# Reading the interface between a minibinder and a Pedobacter DUF1508 protein

The starting design was a 93-residue minibinder that laid four β-strands against a mostly helical patch on its target, a DUF1508 domain-containing protein from Pedobacter.

Target sequence: MAKFQIIKDLDNKFHFNLKLKSGDIVLHSADKTAAKISCEKQVELVRANSQFAQRFSRQTDEQGSFFILKDADNQVLARSGYYEYWLDMERSIAAVRSHTHDAEVDDLTTAAKAAALDLVAE

Starting binder sequence: KLTLIEVDVYGPDSKEALKLVRKVLKKIAGKLKPSKKRRKPKVLFSKGDFKLVAENSFPIDDDADDDDQDWIFLFTVKLKGKKYKAVGFFANN

Modelled complex:
């Protein structure tokens, strides 16, 4: 089952990712927040807006292809990492659309040391 | 057994391509054979300056049986000299 992970970084800012059952991280918060509750609200905005195909925007730059998720006002809520292959990007979009509605939140801020070490290993 | 649920064609000025792709896919969805394996592109339809090519497919849920789940297909579309990417969502009946 896919899970949102809430993480506190070394600057005491909060952010989330969406991790699939496979272990793949397919979505990252667009902005870090000073308060955990603000990050939790961002997760709820992602759930709501990922129900609409038109809120996903496919982008290409010098580093490759990625996607962003936007709200109705075109404000960026979240973004992906870079994909080398078109298939992998579309798999991630489909997974976000299919799983964000019921993905649970895993609050890694109570295990922040382990989560910080895992982020470095990326 | 697949039926078309939804298709989207990327980019601006894609409305005409979308209409043609949707029309063709509604007609031929039952003949599509989904596969987790990568395969060579296959021309599904070609007439005049319109061409529809299937590139890849994948299941929505990697853990479910292939026969019990819906599928995504990726397409390349050519229309009037312009190329588009498209993605289709298909129900497995």
């Amino acid at each position: 089952m896919a899970k949102f992970q809430i993480i506190k970084d070394l600057d005491n800012k909060f952010h989330f990712n969406l991790k699939l059952k496979s272990g793949d991280i397919v979505l990252h918060s667009a902005d870090k927040t000073a308060a955990k509750i603000s990050c939790e609200k961002q997760v709820e905005l992602v759930r709501a807006n990922s129900q609409f195909a038109q809120r996903f925007s496919r982008q290409t730059d010098e580093q490759g292809s990625f996607f962003i998720l936007k709200d109705a006002d075109n404000q960026v809520l979240a973004r992906s990492g870079y994909y080398e292959y078109w298939l992998d990007m579309e798999r991630s979009i489909a997974a976000v659309r299919s799983h964000t509605h019921d993905a649970e939140v895993d609050d890694l801020t109570t295990a922040a040391k382990a989560a910080a070490l895992d982020l470095v290993a990326e | 057994k697949l039926t078309l649920i939804e298709v989207d064609v990327y980019g601006p000025d894609s409305k005409e391509a979308l209409k043609l792709v949707r029309k063709v896919l509604k007609k031929i969805a039952g003949k599509l054979k989904p596969s987790k394996k990568r395969r060579k592109p296959k021309v599904l339809f070609s007439k005049g300056d319109f061409k529809l090519v299937a590139e890849n497919s994948f299941p929505i849920d990697d853990d479910a049986d292939d026969d019990d789940q819906d599928w995504i297909f990726l397409f390349t579309v050519k229309l009037k000299g312009k190329k588009y990417k498209a993605v289709g969502f298909f129900a497995n009946n």

In the middle of the interface, binder L74 rested against target W86, L87 and E90, while binder F58 covered target L87, E90, R91 and A94. Binder E55 and K85 also leaned on target W86, and binder N56 on target L87. On the first strand, binder Y10 lay against target R58, W86 and E90 and hydrogen-bonded to them. Salt bridges joined binder E6, D8 and D63 to target R97, R58 and K21, respectively.

Nothing here was measured: the structures were predicted, and each effect reflects how the model scored the interface. Each candidate was built from and compared with the reference, meaning the best design up to that point.

## The central leucine and the first-strand glutamate

The first candidate carried L74V and scored far below the starting design. The leucine had reached from the binder's fourth strand to target W86, L87 and E90, and with valine there the model could not place the binder reliably. Valine suits a β-strand, but it is shorter and branches close to the backbone, so it probably could not fill the same space against the helix. Leucine stayed.

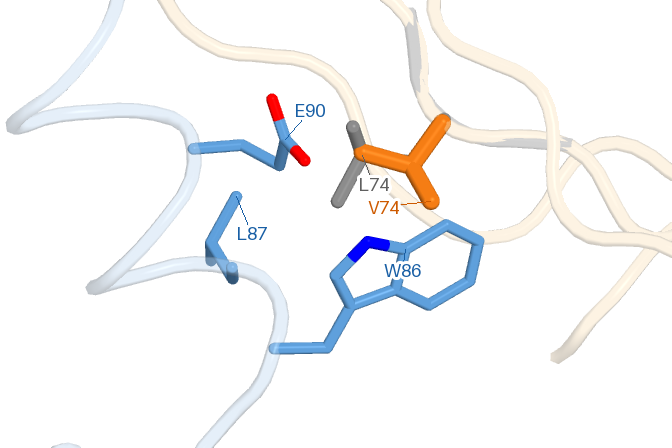
L74V laid onto the earlier design's pose, with the old side chain in gray, the new one in orange, and target W86, L87 and E90 in blue. Throughout, dashed lines are the polar contacts of just the one model drawn; the description keeps to bonds found in a majority of the models.

E6W brought a large predicted loss. The glutamate had formed a salt bridge with target R97, and the tryptophan variant had no dependable binding geometry. The mutation both removed a negative charge and introduced a bulky ring, and either could have been responsible. The starting design remained the reference.

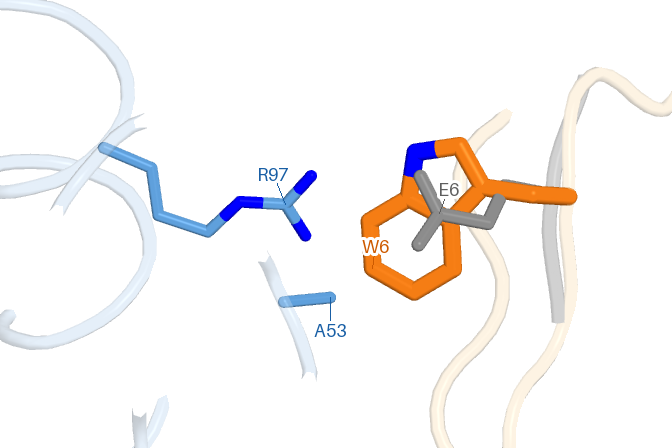
E6W laid onto the earlier design's pose, with target A53 and R97.

## The loop beside target S98 and the neighbouring sheet

With I60A, the modelled interface improved greatly. This binder loop residue only grazed target A94 and S98, whether it was isoleucine or alanine, so its contacts did not explain the gain. One possibility is that the branched side chain restricted how the loop could settle beside the helix, and a methyl group gave it room. This candidate became the reference.

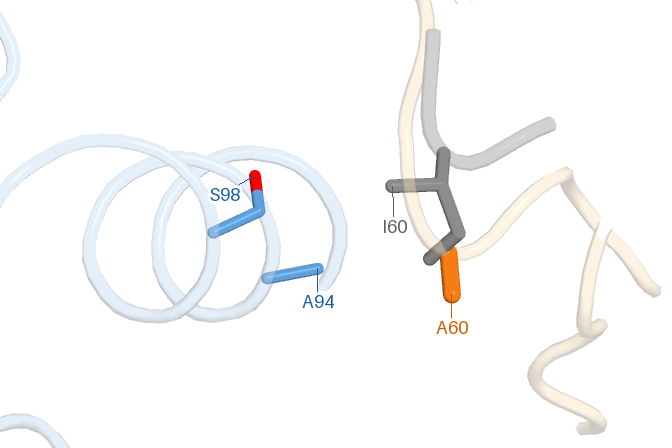
I60A in the binder loop, beside target A94 and S98.

Y10D scored below the new reference and was dropped. In that reference, the tyrosine's steady partner was target R58, which it both lay against and hydrogen-bonded to. Aspartate hardly reached the arginine. A negative charge might seem a natural match for R58, but this one was probably on too short a side chain to replace the broad contact of a ring.

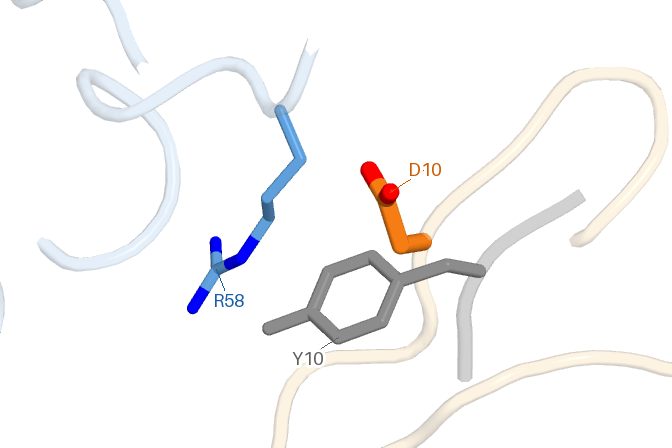
Y10D on the binder's first strand, with target R58.

Next came F89R, which gave a predicted gain and was carried forward. The phenylalanine, on the binder's fifth strand, had made no consistent contact with the target. The arginine sat near target R97, a pairing of like charges that would not ordinarily help. Elsewhere, however, binder A60 gained a backbone hydrogen bond to target S98, and binder D61 settled against the same serine. The benefit may therefore have been indirect, arising from a better-seated loop.

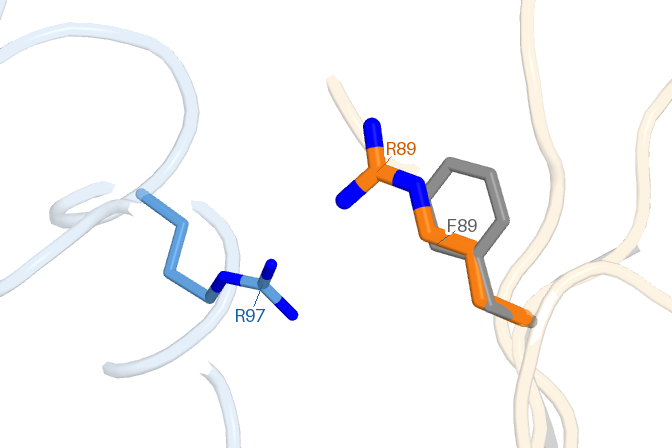
F89R on the binder's fifth strand, with target R97.

A60I put the original isoleucine back, and predicted binding was weaker. Position 60 lost its backbone hydrogen bond to target S98 and returned to skimming A94 and S98, while binder D61 also came away from the serine. A new salt bridge between binder D62 and target R91 did not make up the difference. Alanine had now outscored isoleucine in two backgrounds, consistent with a small residue letting the backbone approach the target, and it was retained.

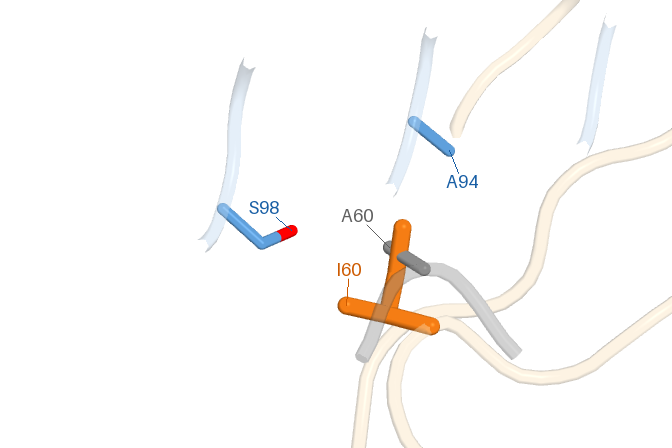
A60I, shown with target A94 and S98.

## The surface facing target R58

Y10F left the modelled interface essentially unchanged. Removing the hydroxyl removed the hydrogen bond to target R58, but the ring still lay against the arginine, and binder D62 picked up a salt bridge to target R91. Taken with the aspartate result, this suggested that the ring mattered more than the hydrogen bond. The reference kept its tyrosine.

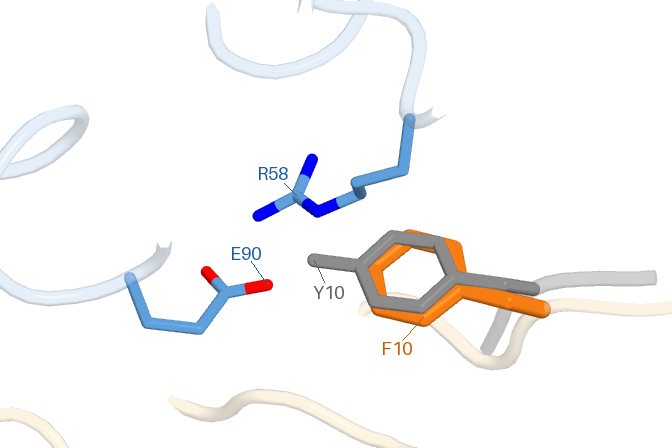
Y10F, shown with target R58 and E90.

The candidate with V87Y scored about level with the reference. Binder V87 had touched target E90, whereas the longer tyrosine lay against target R58. Binder Y10 regained its contact with target W86 and its hydrogen bond to E90, and binder D62 paired with target R91, but binder F58 lost touch with target A94. The contacts seemed to have been redistributed with no net benefit, and the mutation was not kept.

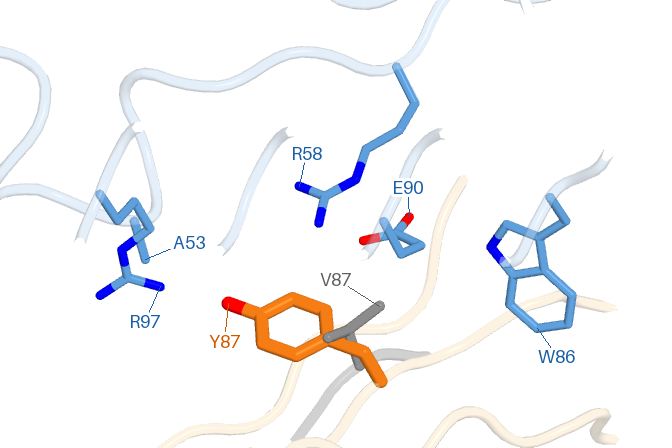
V87Y, surrounded by target A53, R58, W86, E90 and R97.

## The hydrophobic centre and its polar flanks

With L74F, the modelled interface deteriorated sharply. The leucine's contacts with target W86, L87 and E90 gave way to a complex too uncertain to interpret. Both a smaller and a larger hydrophobic residue had now fared badly here, which suggested that the site depended on leucine's particular size and shape.

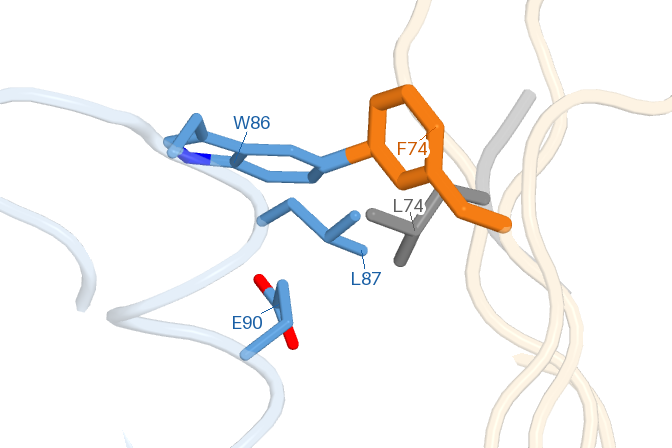
L74F, opposite target W86, L87 and E90.

The triple mutation F58L/I72L/F75M produced a large predicted loss, and the binder no longer docked convincingly. In the reference, binder F58 spanned target L87, E90, R91 and A94, while binder I72 and F75 only brushed target A94 and W86, respectively. Loss of the F58 ring was the obvious suspect, but the other two mutations could have disturbed the binder's own packing, and this candidate did not separate the effects.

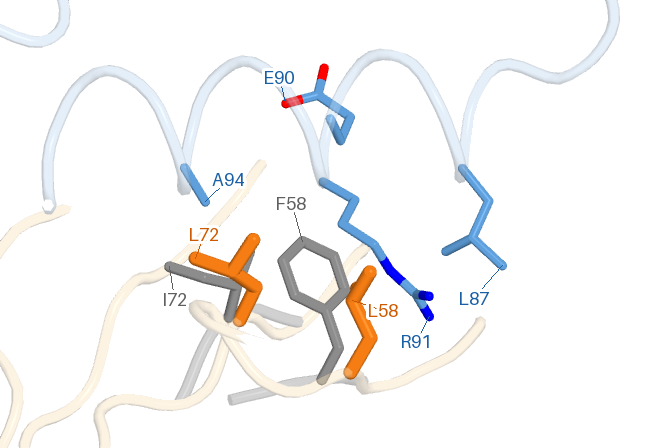
F58L and I72L, with target L87, E90, R91 and A94.

E6D/Y10K/E55W scored far below the reference. Aspartate kept the negative charge at binder position 6 but, being one methylene shorter, no longer bridged to target R97. Lysine at position 10 still lay along target R58, although it replaced a hydrogen bond with a close approach of two positive charges. Binder E55 had been only marginally in touch with target W86, and the tryptophan replacing it found no regular partner. The first two changes offered plausible reasons for the loss, though neither was tested alone.

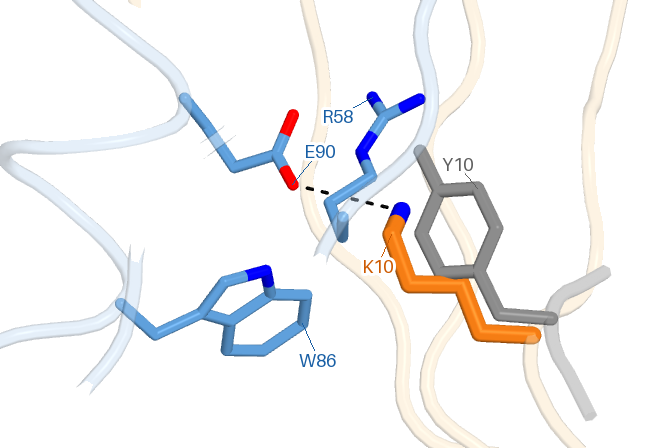
Y10K, with target R58, W86 and E90.

For E6M/Y10W/R89D, predicted binding was weaker, even though several new contacts looked attractive. Binder M6 gave up the salt bridge to target R97 and rested on target A53 and Q54, while binder D89 took over the pairing with R97. Binder W10 covered target R58 and W86 without the tyrosine's hydrogen bond, and binder D8 formed a salt bridge to R58. These contacts did not readily account for the loss. At least in this combination, supplying the acid from a different strand was not enough, and the reference stood.

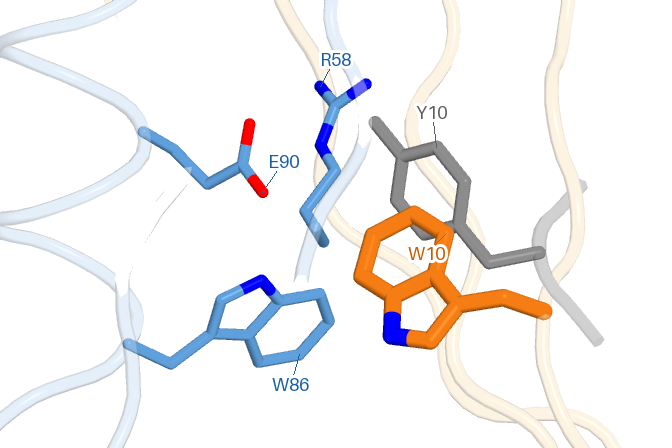
Y10W, with target R58, W86 and E90.

F58Q, made alone, caused a large predicted loss. The phenylalanine's contacts with target L87, E90, R91 and A94 could not be compared with new ones, because the model found no trustworthy placement for the variant. A flat, nonpolar ring can cover leucine, alanine and the aliphatic stems of charged residues together, which a flexible, polar glutamine probably could not do. This strengthened the suspicion about F58L in the earlier triple without proving it.

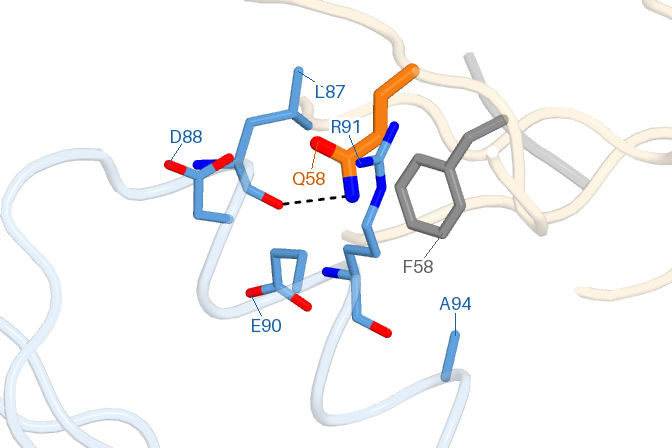
F58Q, facing target L87, D88, E90, R91 and A94.

## The rim around target W86

The modelled interface deteriorated with K85Y. Both the lysine and the tyrosine lay against target W86, so the contacts alone gave no explanation. Lysine can run its flexible chain along an indole and bring a positive charge near the ring, an arrangement that a rigid, neutral tyrosine may have been unable to match. The mutation was set aside.

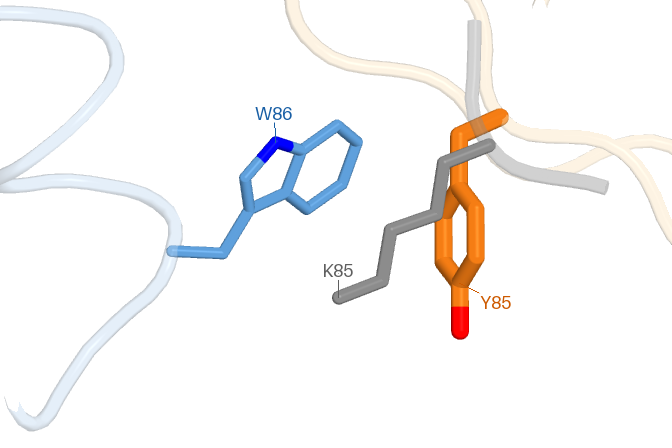
K85Y on the binder's fifth strand, beside target W86.

D8N/V87S/R89L scored below the reference. Binder position 8 stayed peripheral, with aspartate just reaching target A53 and asparagine skimming A53 and R58. Serine at binder position 87 lost the valine's contact with target E90 and only grazed target R58. Leucine at position 89 removed the like charge near target R97 but made no lasting contact of its own. The lost valine contact or the removal of the previously helpful arginine could each have contributed.

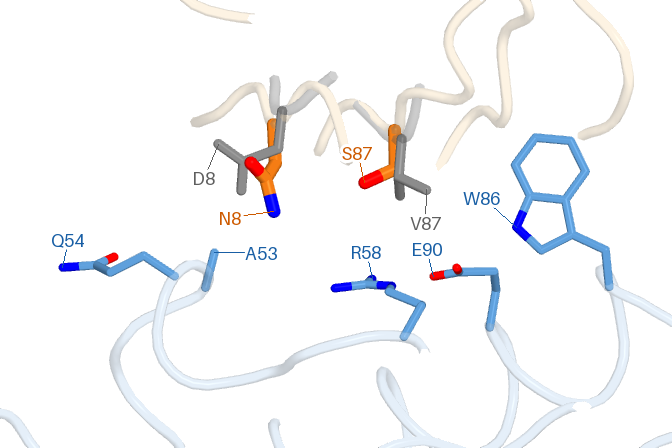
V87S and D8N, with target A53, Q54, R58, W86 and E90.

With Y10F/N56R/K85R, predicted binding was stronger, and all three mutations entered the reference. Each position kept its partner: binder F10 lay on target R58, without the hydrogen bond, binder R56 on target L87, and binder R85 on target W86. Because Y10F alone had been neutral, one or both arginines probably contributed, although neither was isolated and the three could have acted together. Arginine offers a long stem to a leucine and a flat, charged group to a tryptophan, so it may have improved contacts that already existed.

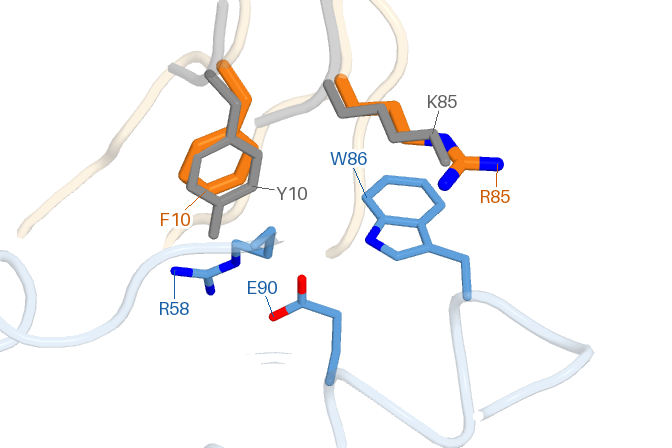
Y10F and K85R, with target R58, W86 and E90.

R85Y scored far below this reference and was not retained. Tyrosine still touched target W86, as arginine had, so a change of partner was not the cause. It had now lost to both lysine and arginine at this position, supporting the inference that a long, positively charged side chain suited the indole, perhaps through a cation–π interaction.

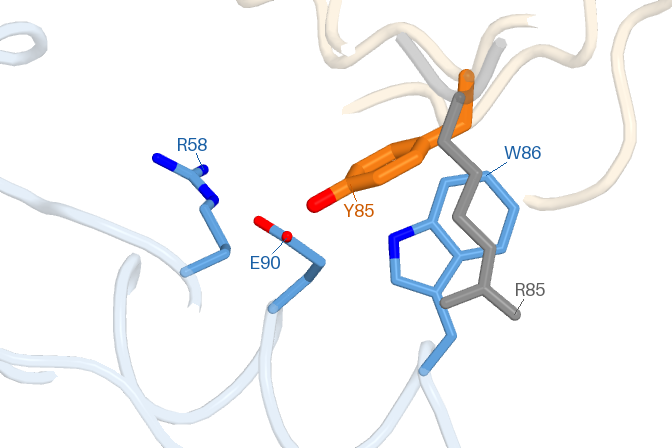
R85Y, with target R58, W86 and E90.

## The whole interface

The best design of the series carried Y10F/N56R/I60A/K85R/F89R. It scored far above the starting design, and its interface was predicted with confidence.

Final binder sequence: KLTLIEVDVFGPDSKEALKLVRKVLKKIAGKLKPSKKRRKPKVLFSKGDFKLVAERSFPADDDADDDDQDWIFLFTVKLKGKKYRAVGRFANN

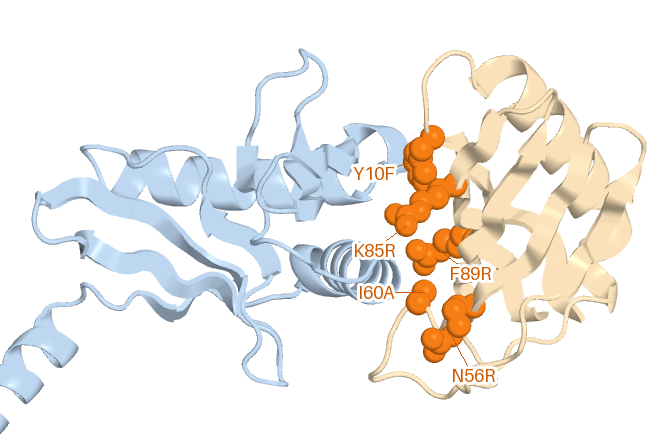
The whole final complex, with the target in pale blue, the binder in pale orange, and the side chains that differ from the start as orange spheres.

Binder F58 and L74 still covered the target helix from W86 to A94, binder V87 touched target E90, and binder E6 kept its salt bridge to target R97. The binder loop lay against the far end of the helix, with the A60 backbone hydrogen-bonded to target S98. Binder D61 touched that serine and hydrogen-bonded to target H99, against which binder D63 also rested.

For this target, the predictions favored a closely fitted hydrophobic centre, with phenylalanine at binder position 58 and leucine at 74. Around it they favored a glutamate at 6 long enough to reach target R97, a phenylalanine or tyrosine ring at 10 against target R58, a long cationic side chain at 85 against target W86, and a small residue at loop position 60. Arginine was preferred to phenylalanine at binder position 89, possibly for indirect reasons, while arginine at 56 had support only as part of a combination.

The predictions disfavored resizing the central leucine, replacing the ring at binder position 58, and placing isoleucine at 60 or tyrosine at 85. Every candidate that replaced binder E6 or put a charge at position 10 also scored lower, although several of those carried other mutations. Extra salt bridges did not reliably bring a predicted gain, and the better-scoring designs preserved the centre while adjusting the loop and rim around it.